Student: The target is the FKBP-type PPIase domain of trigger factor from Ehrlichia chaffeensis: SDKLVIDYQNKIKGKILRGGSAKDFVLVLGKGVALREFEDQLIGMKVGESKTFPLTFPNDYGMVHLAGKTTDMSVTVKSVYVMKGM

The starting binder is a nanobody, numbered sequentially along its chain: QVQLVETGGGLVQPGGSLKLSCAASGSSFENLIMGWYRQAPGKQRELVATMSGFGYRKSEDSVKGRFTISRDNAKNTVYLQMNSLKPEDTAVYYCNALDLRDDLKEYWGQGTQVTVSS

Predicted starting complex, target first:
Amino acid sequence: SDKLVIDYQNKIKGKILRGGSAKDFVLVLGKGVALREFEDQLIGMKVGESKTFPLTFPNDYGMVHLAGKTTDMSVTVKSVYVMKGM
Amino acid sequence: QVQLVETGGGLVQPGGSLKLSCAASGSSFENLIMGWYRQAPGKQRELVATMSGFGYRKSEDSVKGRFTISRDNAKNTVYLQMNSLKPEDTAVYYCNALDLRDDLKEYWGQGTQVTVSS
Repeated sequence: SDKLVIDYQNKIKGKILRGGSAKDFVLVLGKGVALREFEDQLIGMKVGESKTFPLTFPNDYGMVHLAGKTTDMSVTVKSVYVMKGM
Repeated sequence: QVQLVETGGGLVQPGGSLKLSCAASGSSFENLIMGWYRQAPGKQRELVATMSGFGYRKSEDSVKGRFTISRDNAKNTVYLQMNSLKPEDTAVYYCNALDLRDDLKEYWGQGTQVTVSS
């Protein structure tokens, strides 16, 4: 599983969503943890690269401030750590 | 530094529901792995549920389907919704936070009592 350190930010209609941002967030890919749609957007991104894409959160999402919303998600990859075959 | 304060405990009948809250103060709530533990009299503290800052959840088998962890990063708060409560759920419930960025630094609340009794 790849481990990423990212900055992310969610906006709705151009406004930053309160509680929808993080800096230096540690994300481990492939554990079924984050939305698959979100993780798929990160595949192949390089350190320093930024991407913005629409993302819709399920109504029963455990982060209640995001549940049921469609946002413009911006992500910047700060670091990538590839797990050796261990 | 992170400080954690639990609320929402109390006395409830079997089959009832409670919702616990844990308010965090300090920086970087969104980066914390939040968790709930419980300790019944005479027993070791045990994990109930955890949740990462990006929605990953894991819960103890004995509470699956009955307890749901959630969080609101806009309010720096994590929740535990407890449904279908049983007498064996009686315990002090503790909020816990882990920071993966800071050498797995761990923080604990003071606990809130949940009592399930007729």

How does it sit?

Tutor: The structures and binding effects here are all computed, not measured. Binder F54, in CDR2, nestles among target Y8, F25, A34, F38 and M73. CDR1 meets target A22 and K23, CDR3 reaches D24 and V26, and framework residues 70 to 74 lie along target loops, including G62 to H65. This design is the template until a mutant outranks it.

Student: Binder G53, in CDR2, just grazes target Y8, F25 and M63. Would G53Y make the binder better?

Tutor: Probably not; it looks far worse. No reliable complex is predicted. The loop may have too little room here for an aromatic ring.

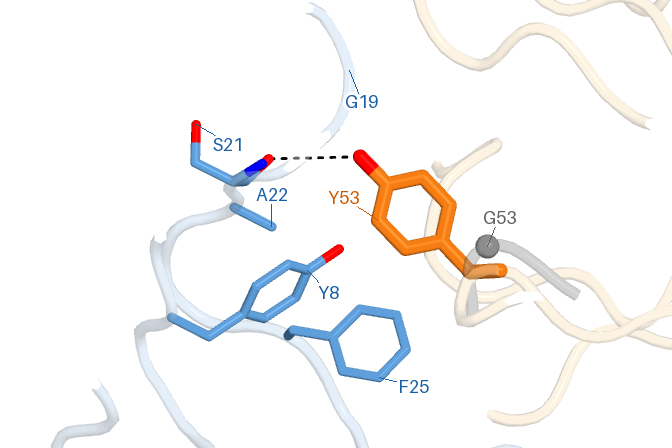
G53Y near target Y8, A22 and F25, with the old side chain gray, the new one orange and target residues blue. The close-ups each come from a single predicted structure, whose polar contacts are dashed; only those that persist from model to model count as bonds in the text.

Student: Binder R57, also in CDR2, hydrogen-bonds to the backbone of target D60. Is complex formation favoured or disfavoured by G53M with R57F?

Tutor: Strongly disfavoured, in the prediction, with no settled placement. Methionine may crowd the glycine's position, and phenylalanine cannot donate arginine's hydrogen bond. Either could be responsible.

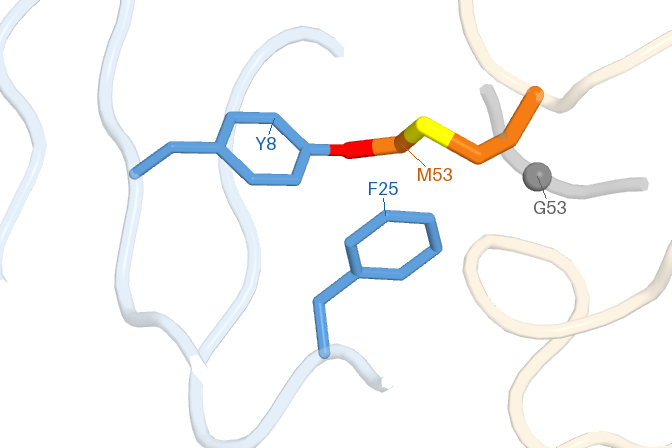
G53M beside target Y8 and F25.

Student: In CDR1, binder N31 hydrogen-bonds to the backbone of target K23. Does N31W damage the interface?

Tutor: Yes, predicted binding likely suffers badly, and the binding mode becomes uncertain. A small amide suits an exposed backbone edge, where tryptophan is probably too bulky.

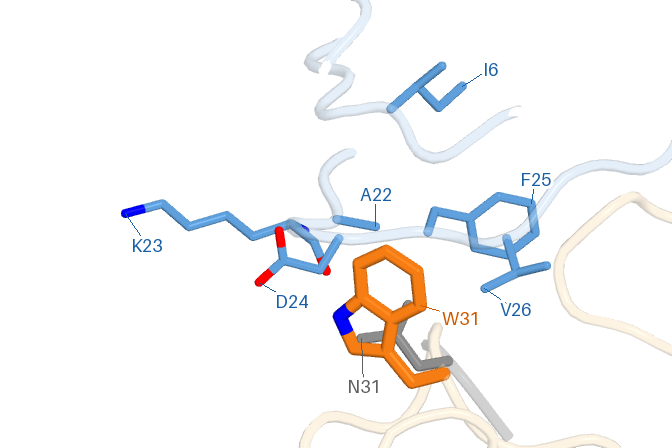
N31W overlaid on the template's pose, near target K23, D24, F25 and V26.

Student: Binder S28 in CDR1 and K58 in CDR2 make no lasting contact with the target. If I introduce S28T and K58R, is binding predicted to go down?

Tutor: Yes, it is predicted to drop sharply, leaving no dependable pose. Both mutations are conservative, and the contacts don't explain the result.

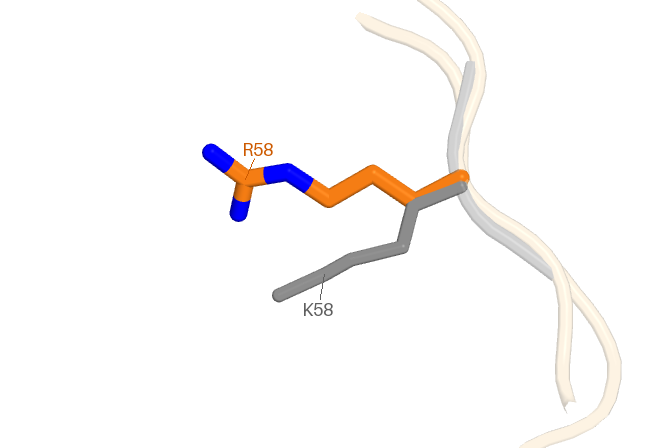
K58R overlaid on the template's pose, with no target residue close enough to draw.

Student: Binder E30, in CDR1, rests against target A22, and G53 grazes F25 and its neighbours. Relative to the template, would E30S with G53E be expected to raise or lower binding?

Tutor: Lower it a lot, most likely. S30 only brushes target Y8, S21, A22 and F25, while E53 presses against F25 and V33. Binder M51 loses target M63, and binder S70 loses G62. A carboxylate is a poor partner for those hydrophobic residues, though the smaller residue at 30 may contribute too.

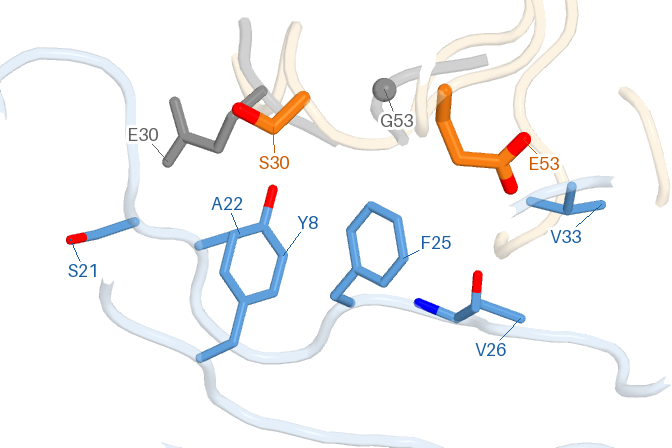
E30S and G53E with target Y8, S21, A22, F25 and V33.

Student: Binder F54 fills the hydrophobic cluster around target F25, and nearby Y56 leans on target V33. Does the F54G, Y56P mutant lose or gain predicted affinity?

Tutor: It is predicted to lose a great deal, and no clear complex emerges. Glycine would leave the cluster empty, while proline removes another ring and restricts the loop's backbone.

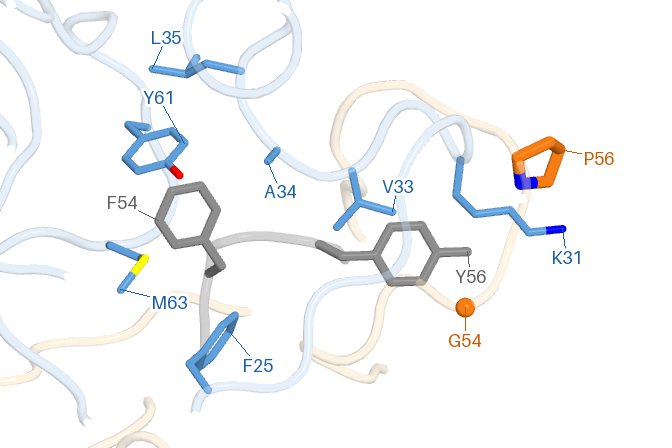
F54G and Y56P overlaid on the template's pose, near target F25, V33, A34 and Y61.

Student: Back at binder G53, with its faint contacts to target Y8, F25 and M63, would G53D alone make the binder better?

Tutor: Probably not; it looks much worse, without a trustworthy pose. Even this short side chain is poorly tolerated, perhaps because it adds both bulk and charge beside a hydrophobic surface.

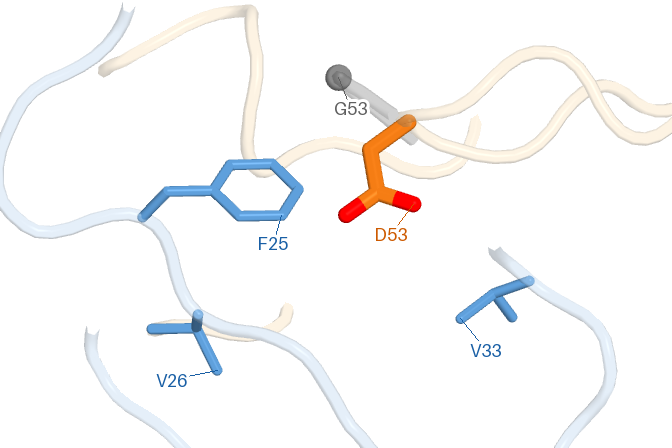
G53D near target F25, V26 and V33.

Student: Binder R57 bonds to the backbone of target D60. Is complex formation favoured or disfavoured by R57F on its own?

Tutor: Heavily disfavoured in the model, which cannot place the binder with confidence. So this mutation does harm even without G53M, plausibly because the target loop loses a hydrogen-bond donor.

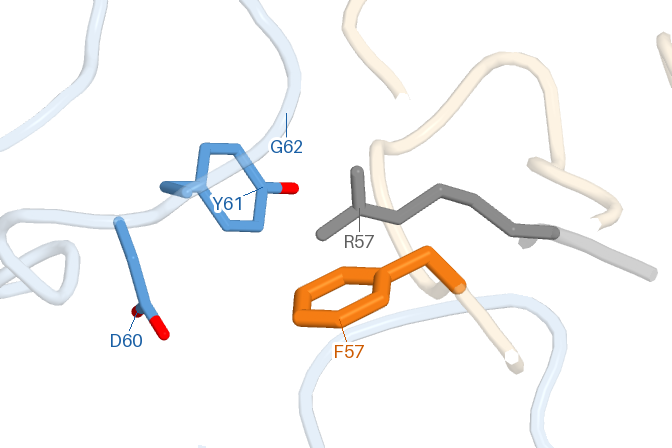
R57F beside target D60, Y61 and G62.

Student: Next to binder F54 and its cluster, G55 lightly touches target V33, Y61 and M63. Does F54S with G55E damage the interface?

Tutor: Yes, modelled binding likely suffers severely, and the pose is unresolved. Serine is small and polar for such an oily pocket, and glutamate may crowd the turn. Their effects can't be separated.

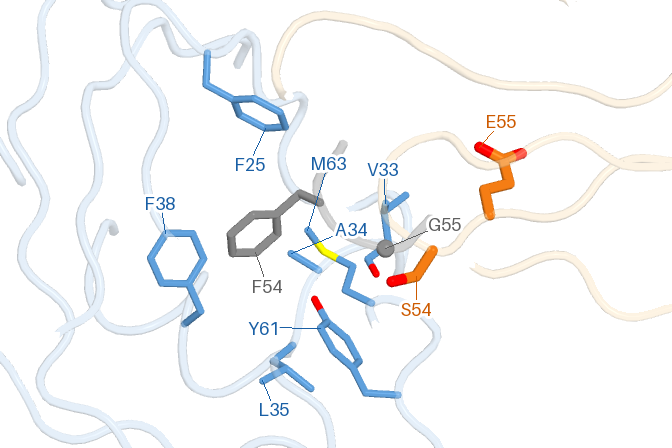
F54S and G55E overlaid on the template's pose, near target F25, V33, F38, Y61 and M63.

Student: Binder M51, in CDR2, lies against target G62 and M63. If I introduce M51A, does computed binding go down?

Tutor: Yes, a steep drop is predicted, with no well-defined complex. Alanine is probably too short to reach that target loop, and may also support CDR2 less well.

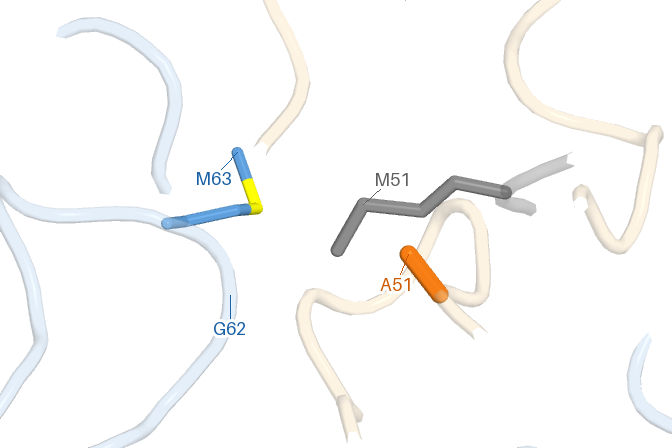
M51A beside target G62 and M63.

Student: Take binder F54 in the cluster and Y56 on target V33 again. Would F54G with Y56E be predicted to raise or lower binding?

Tutor: Lower it greatly, most likely; no convincing placement appears. Glutamate at 56 does no more to rescue F54G than proline does. The emptied pocket is a shared suspect, but both mutants also lose the tyrosine.

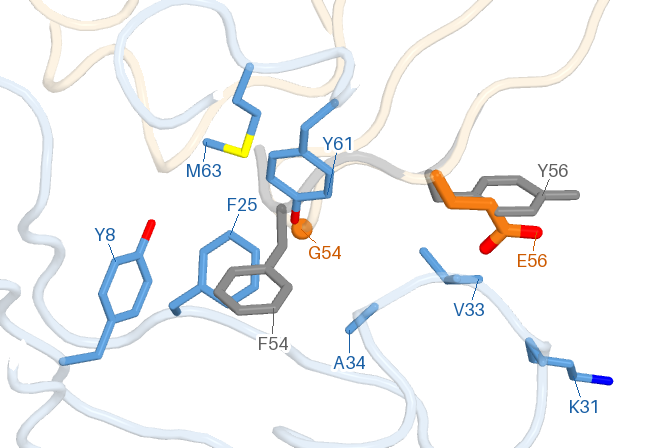
F54G and Y56E overlaid on the template's pose, near target Y8, F25, V33 and Y61.

Student: Binder R101, in CDR3, lies against target D24, and G53 skims F25. Is the G53P, R101S mutant expected to lose or gain affinity?

Tutor: It loses heavily in the prediction, and its position on the target is unclear. Proline may distort a turn that relies on glycine's flexibility. The part played by R101S is unknown.

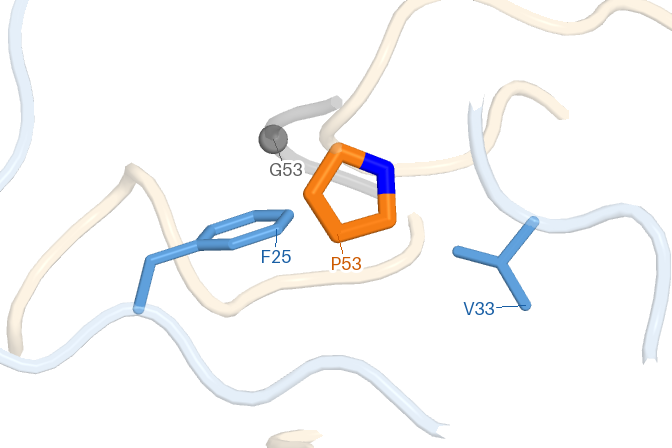
G53P near target F25 and V33.

Student: Binder E30 rests on target A22, and R101 on target D24. Would E30I with R101E make the binder better?

Tutor: Probably, yes, and this mutant becomes the template. The pose shifts: I30 touches target F25 as well as A22, while E101 only grazes K3 and V26. Binder N31 trades its bond to target K23 for bonds to the backbone of D24 and V26, and leans on V26. Binder S70 and R71 let go of target G62.

Isoleucine plausibly suits F25 better than a charged residue does, and glutamate may prefer the neighbourhood of K3, but neither mutation is tested alone.

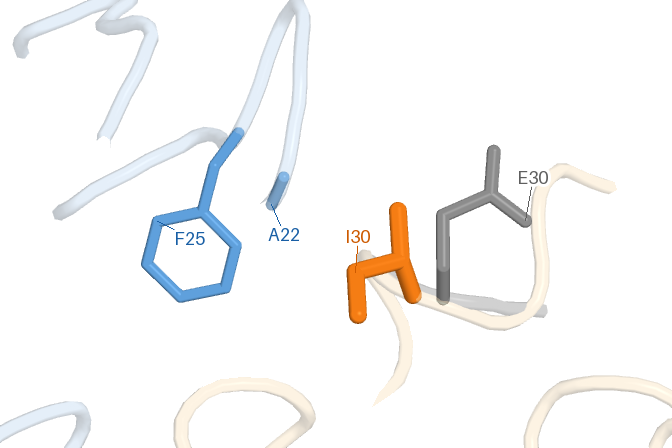
E30I with target A22 and F25, the old binder overlaid on the new pose.

Student: In CDR1 of this template, S28 has no steady target contact and I33 brushes target V33. Is complex formation favoured or disfavoured by S28T with I33L?

Tutor: Favoured, according to the prediction, so both are carried forward. T28 still makes no lasting contact, and L33 skims target K31 and G32. The backbones of binder L100 and E101 gain hydrogen bonds to target K3, while binder F54 loses touch with target L35 and F57. The benefit may come indirectly, from the loops settling differently, and can't be assigned to either mutation.

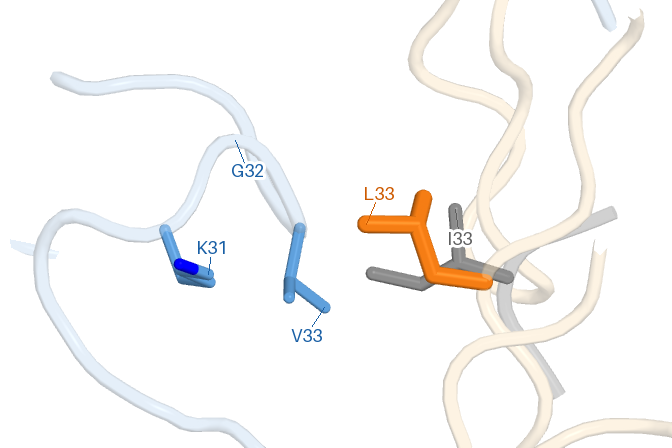
I33L near target K31, G32 and V33.

Student: Binder F54 now contacts target Y8, F25, A34, F38, Y61 and M73, and its backbone bonds to Y61. Does F54M damage the interface?

Tutor: No, it is predicted to benefit binding greatly, and this is the new template. M54 keeps target Y8, F25, A34 and F38 and the hydrogen bond, but gives up the packing against Y61 and M73. The contacts alone don't explain the gain. Perhaps flexible methionine fits the pocket with less strain than a rigid ring, while supplying the hydrophobic bulk that glycine and serine lack.

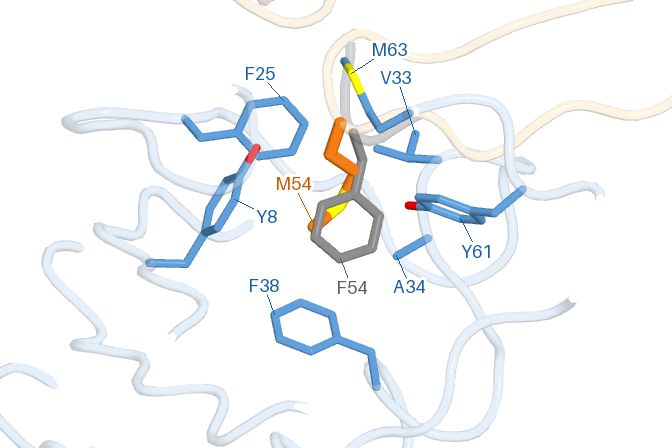
F54M among target Y8, F25, A34, F38 and Y61.

Student: Binder S52, in CDR2, sits against target V33 and hydrogen-bonds to its backbone. If I introduce S52R, does predicted binding go down?

Tutor: Yes, it is expected to fall steeply, with no reliable pose left. Serine's hydroxyl bonds at close range, and arginine is probably much too long for that space.

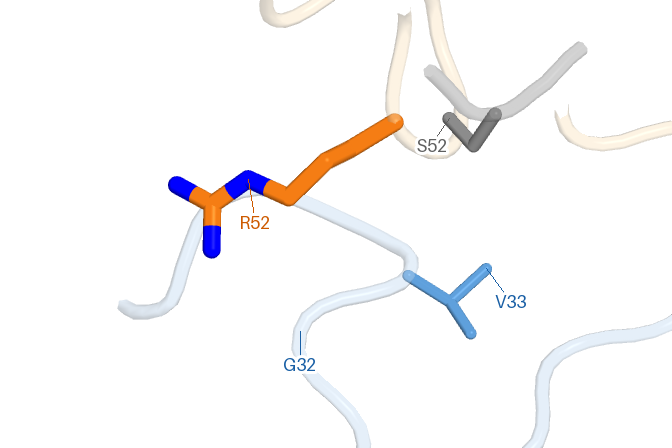
S52R beside target G32 and V33.

Student: Binder S52 holds target V33, while binder R57 bonds to the D60 backbone and touches target G62. Would S52D with R57L be expected to raise or lower binding?

Tutor: Lower it substantially, most likely. Both hydrogen bonds vanish: D52 merely grazes target F25, V33 and A34, and L57 lies against D60 and Y61. Binder L33 gains target V33, but binder M54 loses A34, Y56 loses G32, and L100 loses its bond to K3. Neither new side chain normally donates a hydrogen bond, which may explain why the fit loosens.

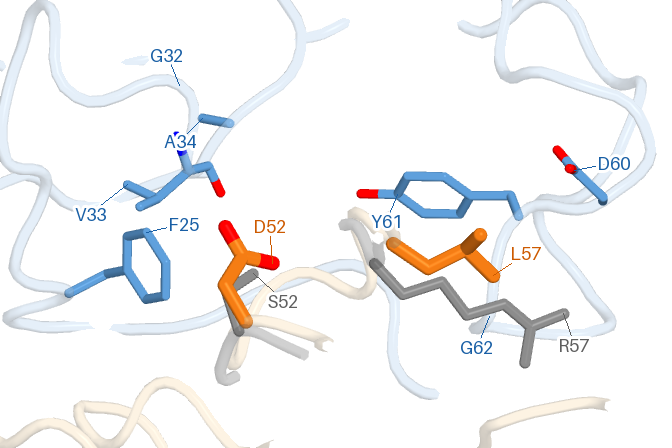
S52D and R57L with target F25, V33, A34, D60 and Y61.

Student: Binder N31 bonds to the backbone of target D24 and V26, and G53 grazes target F25 and M63. Does the N31T, G53M mutant lose or gain modelled affinity?

Tutor: A large loss is predicted, with no settled complex. Threonine probably cannot reproduce the amide's bridging of that strand, and methionine may crowd position 53. Either could account for it.

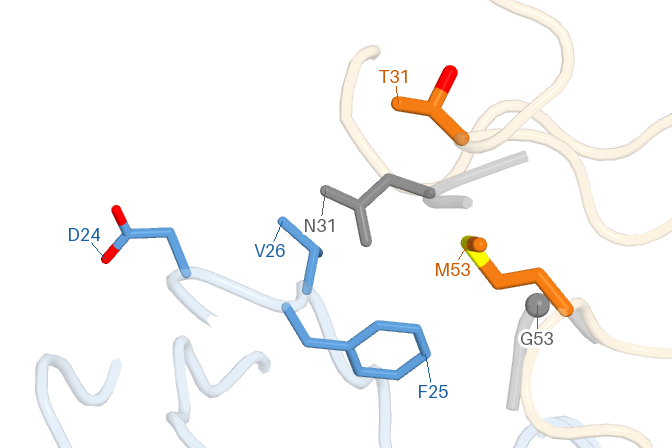
N31T and G53M near target D24, F25 and V26.

Student: Binder G55 makes a backbone-to-backbone hydrogen bond with target G62, and G53 still skims F25 and M63. Would G53Q with G55K make the binder better?

Tutor: Probably not; it looks far worse, and the pose becomes uncertain. The glycines flanking M54 may let the turn bend tightly and approach the target closely, which long polar side chains would hinder.

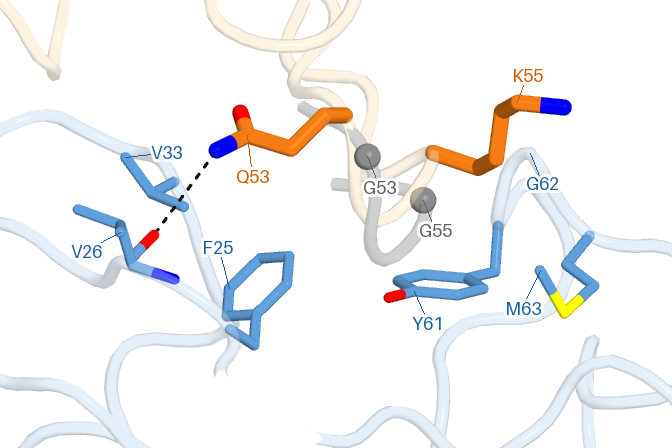
G53Q and G55K near target F25, V33, Y61, G62 and M63.

Student: Which design comes out best overall?

Tutor: The one carrying S28T, E30I, I33L, F54M and R101E, which has a confidently modelled interface and is predicted to be far better than the start: QVQLVETGGGLVQPGGSLKLSCAASGSTFINLLMGWYRQAPGKQRELVATMSGMGYRKSEDSVKGRFTISRDNAKNTVYLQMNSLKPEDTAVYYCNALDLEDDLKEYWGQGTQVTVSS

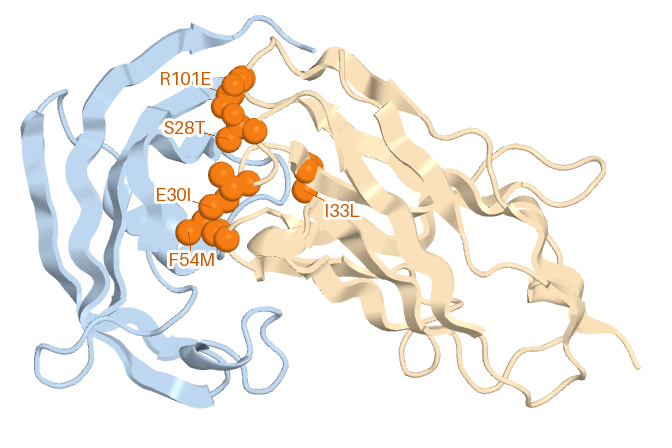
The final complex, with the target pale blue, the binder pale orange and side chains that differ from the start as orange spheres.

Student: So what does this target want from a binder?

Tutor: The predictions favour a hydrophobic side chain at binder position 54, methionine over phenylalanine, reaching into target Y8, F25, A34 and F38. Around it they favour glycines at 53 and 55, methionine at 51 against target G62, and tyrosine at 56 along G32 to L35 and Y61, although 55 and 56 are only ever changed in pairs.

They also favour side chains that hydrogen-bond to the target's backbone: binder N31 to D24 and V26, S52 to V33, and R57 to D60. In the best design, binder I30 meets target F25, the backbones of L100 and E101 hold target K3, and L100 and L104 add hydrophobic contacts around target V28 and M83.

What they disfavour is any of the tested replacements for G53, small residues at 51 or 54, bulky ones at 31 or 52, and a hydrophobic substitute for R57.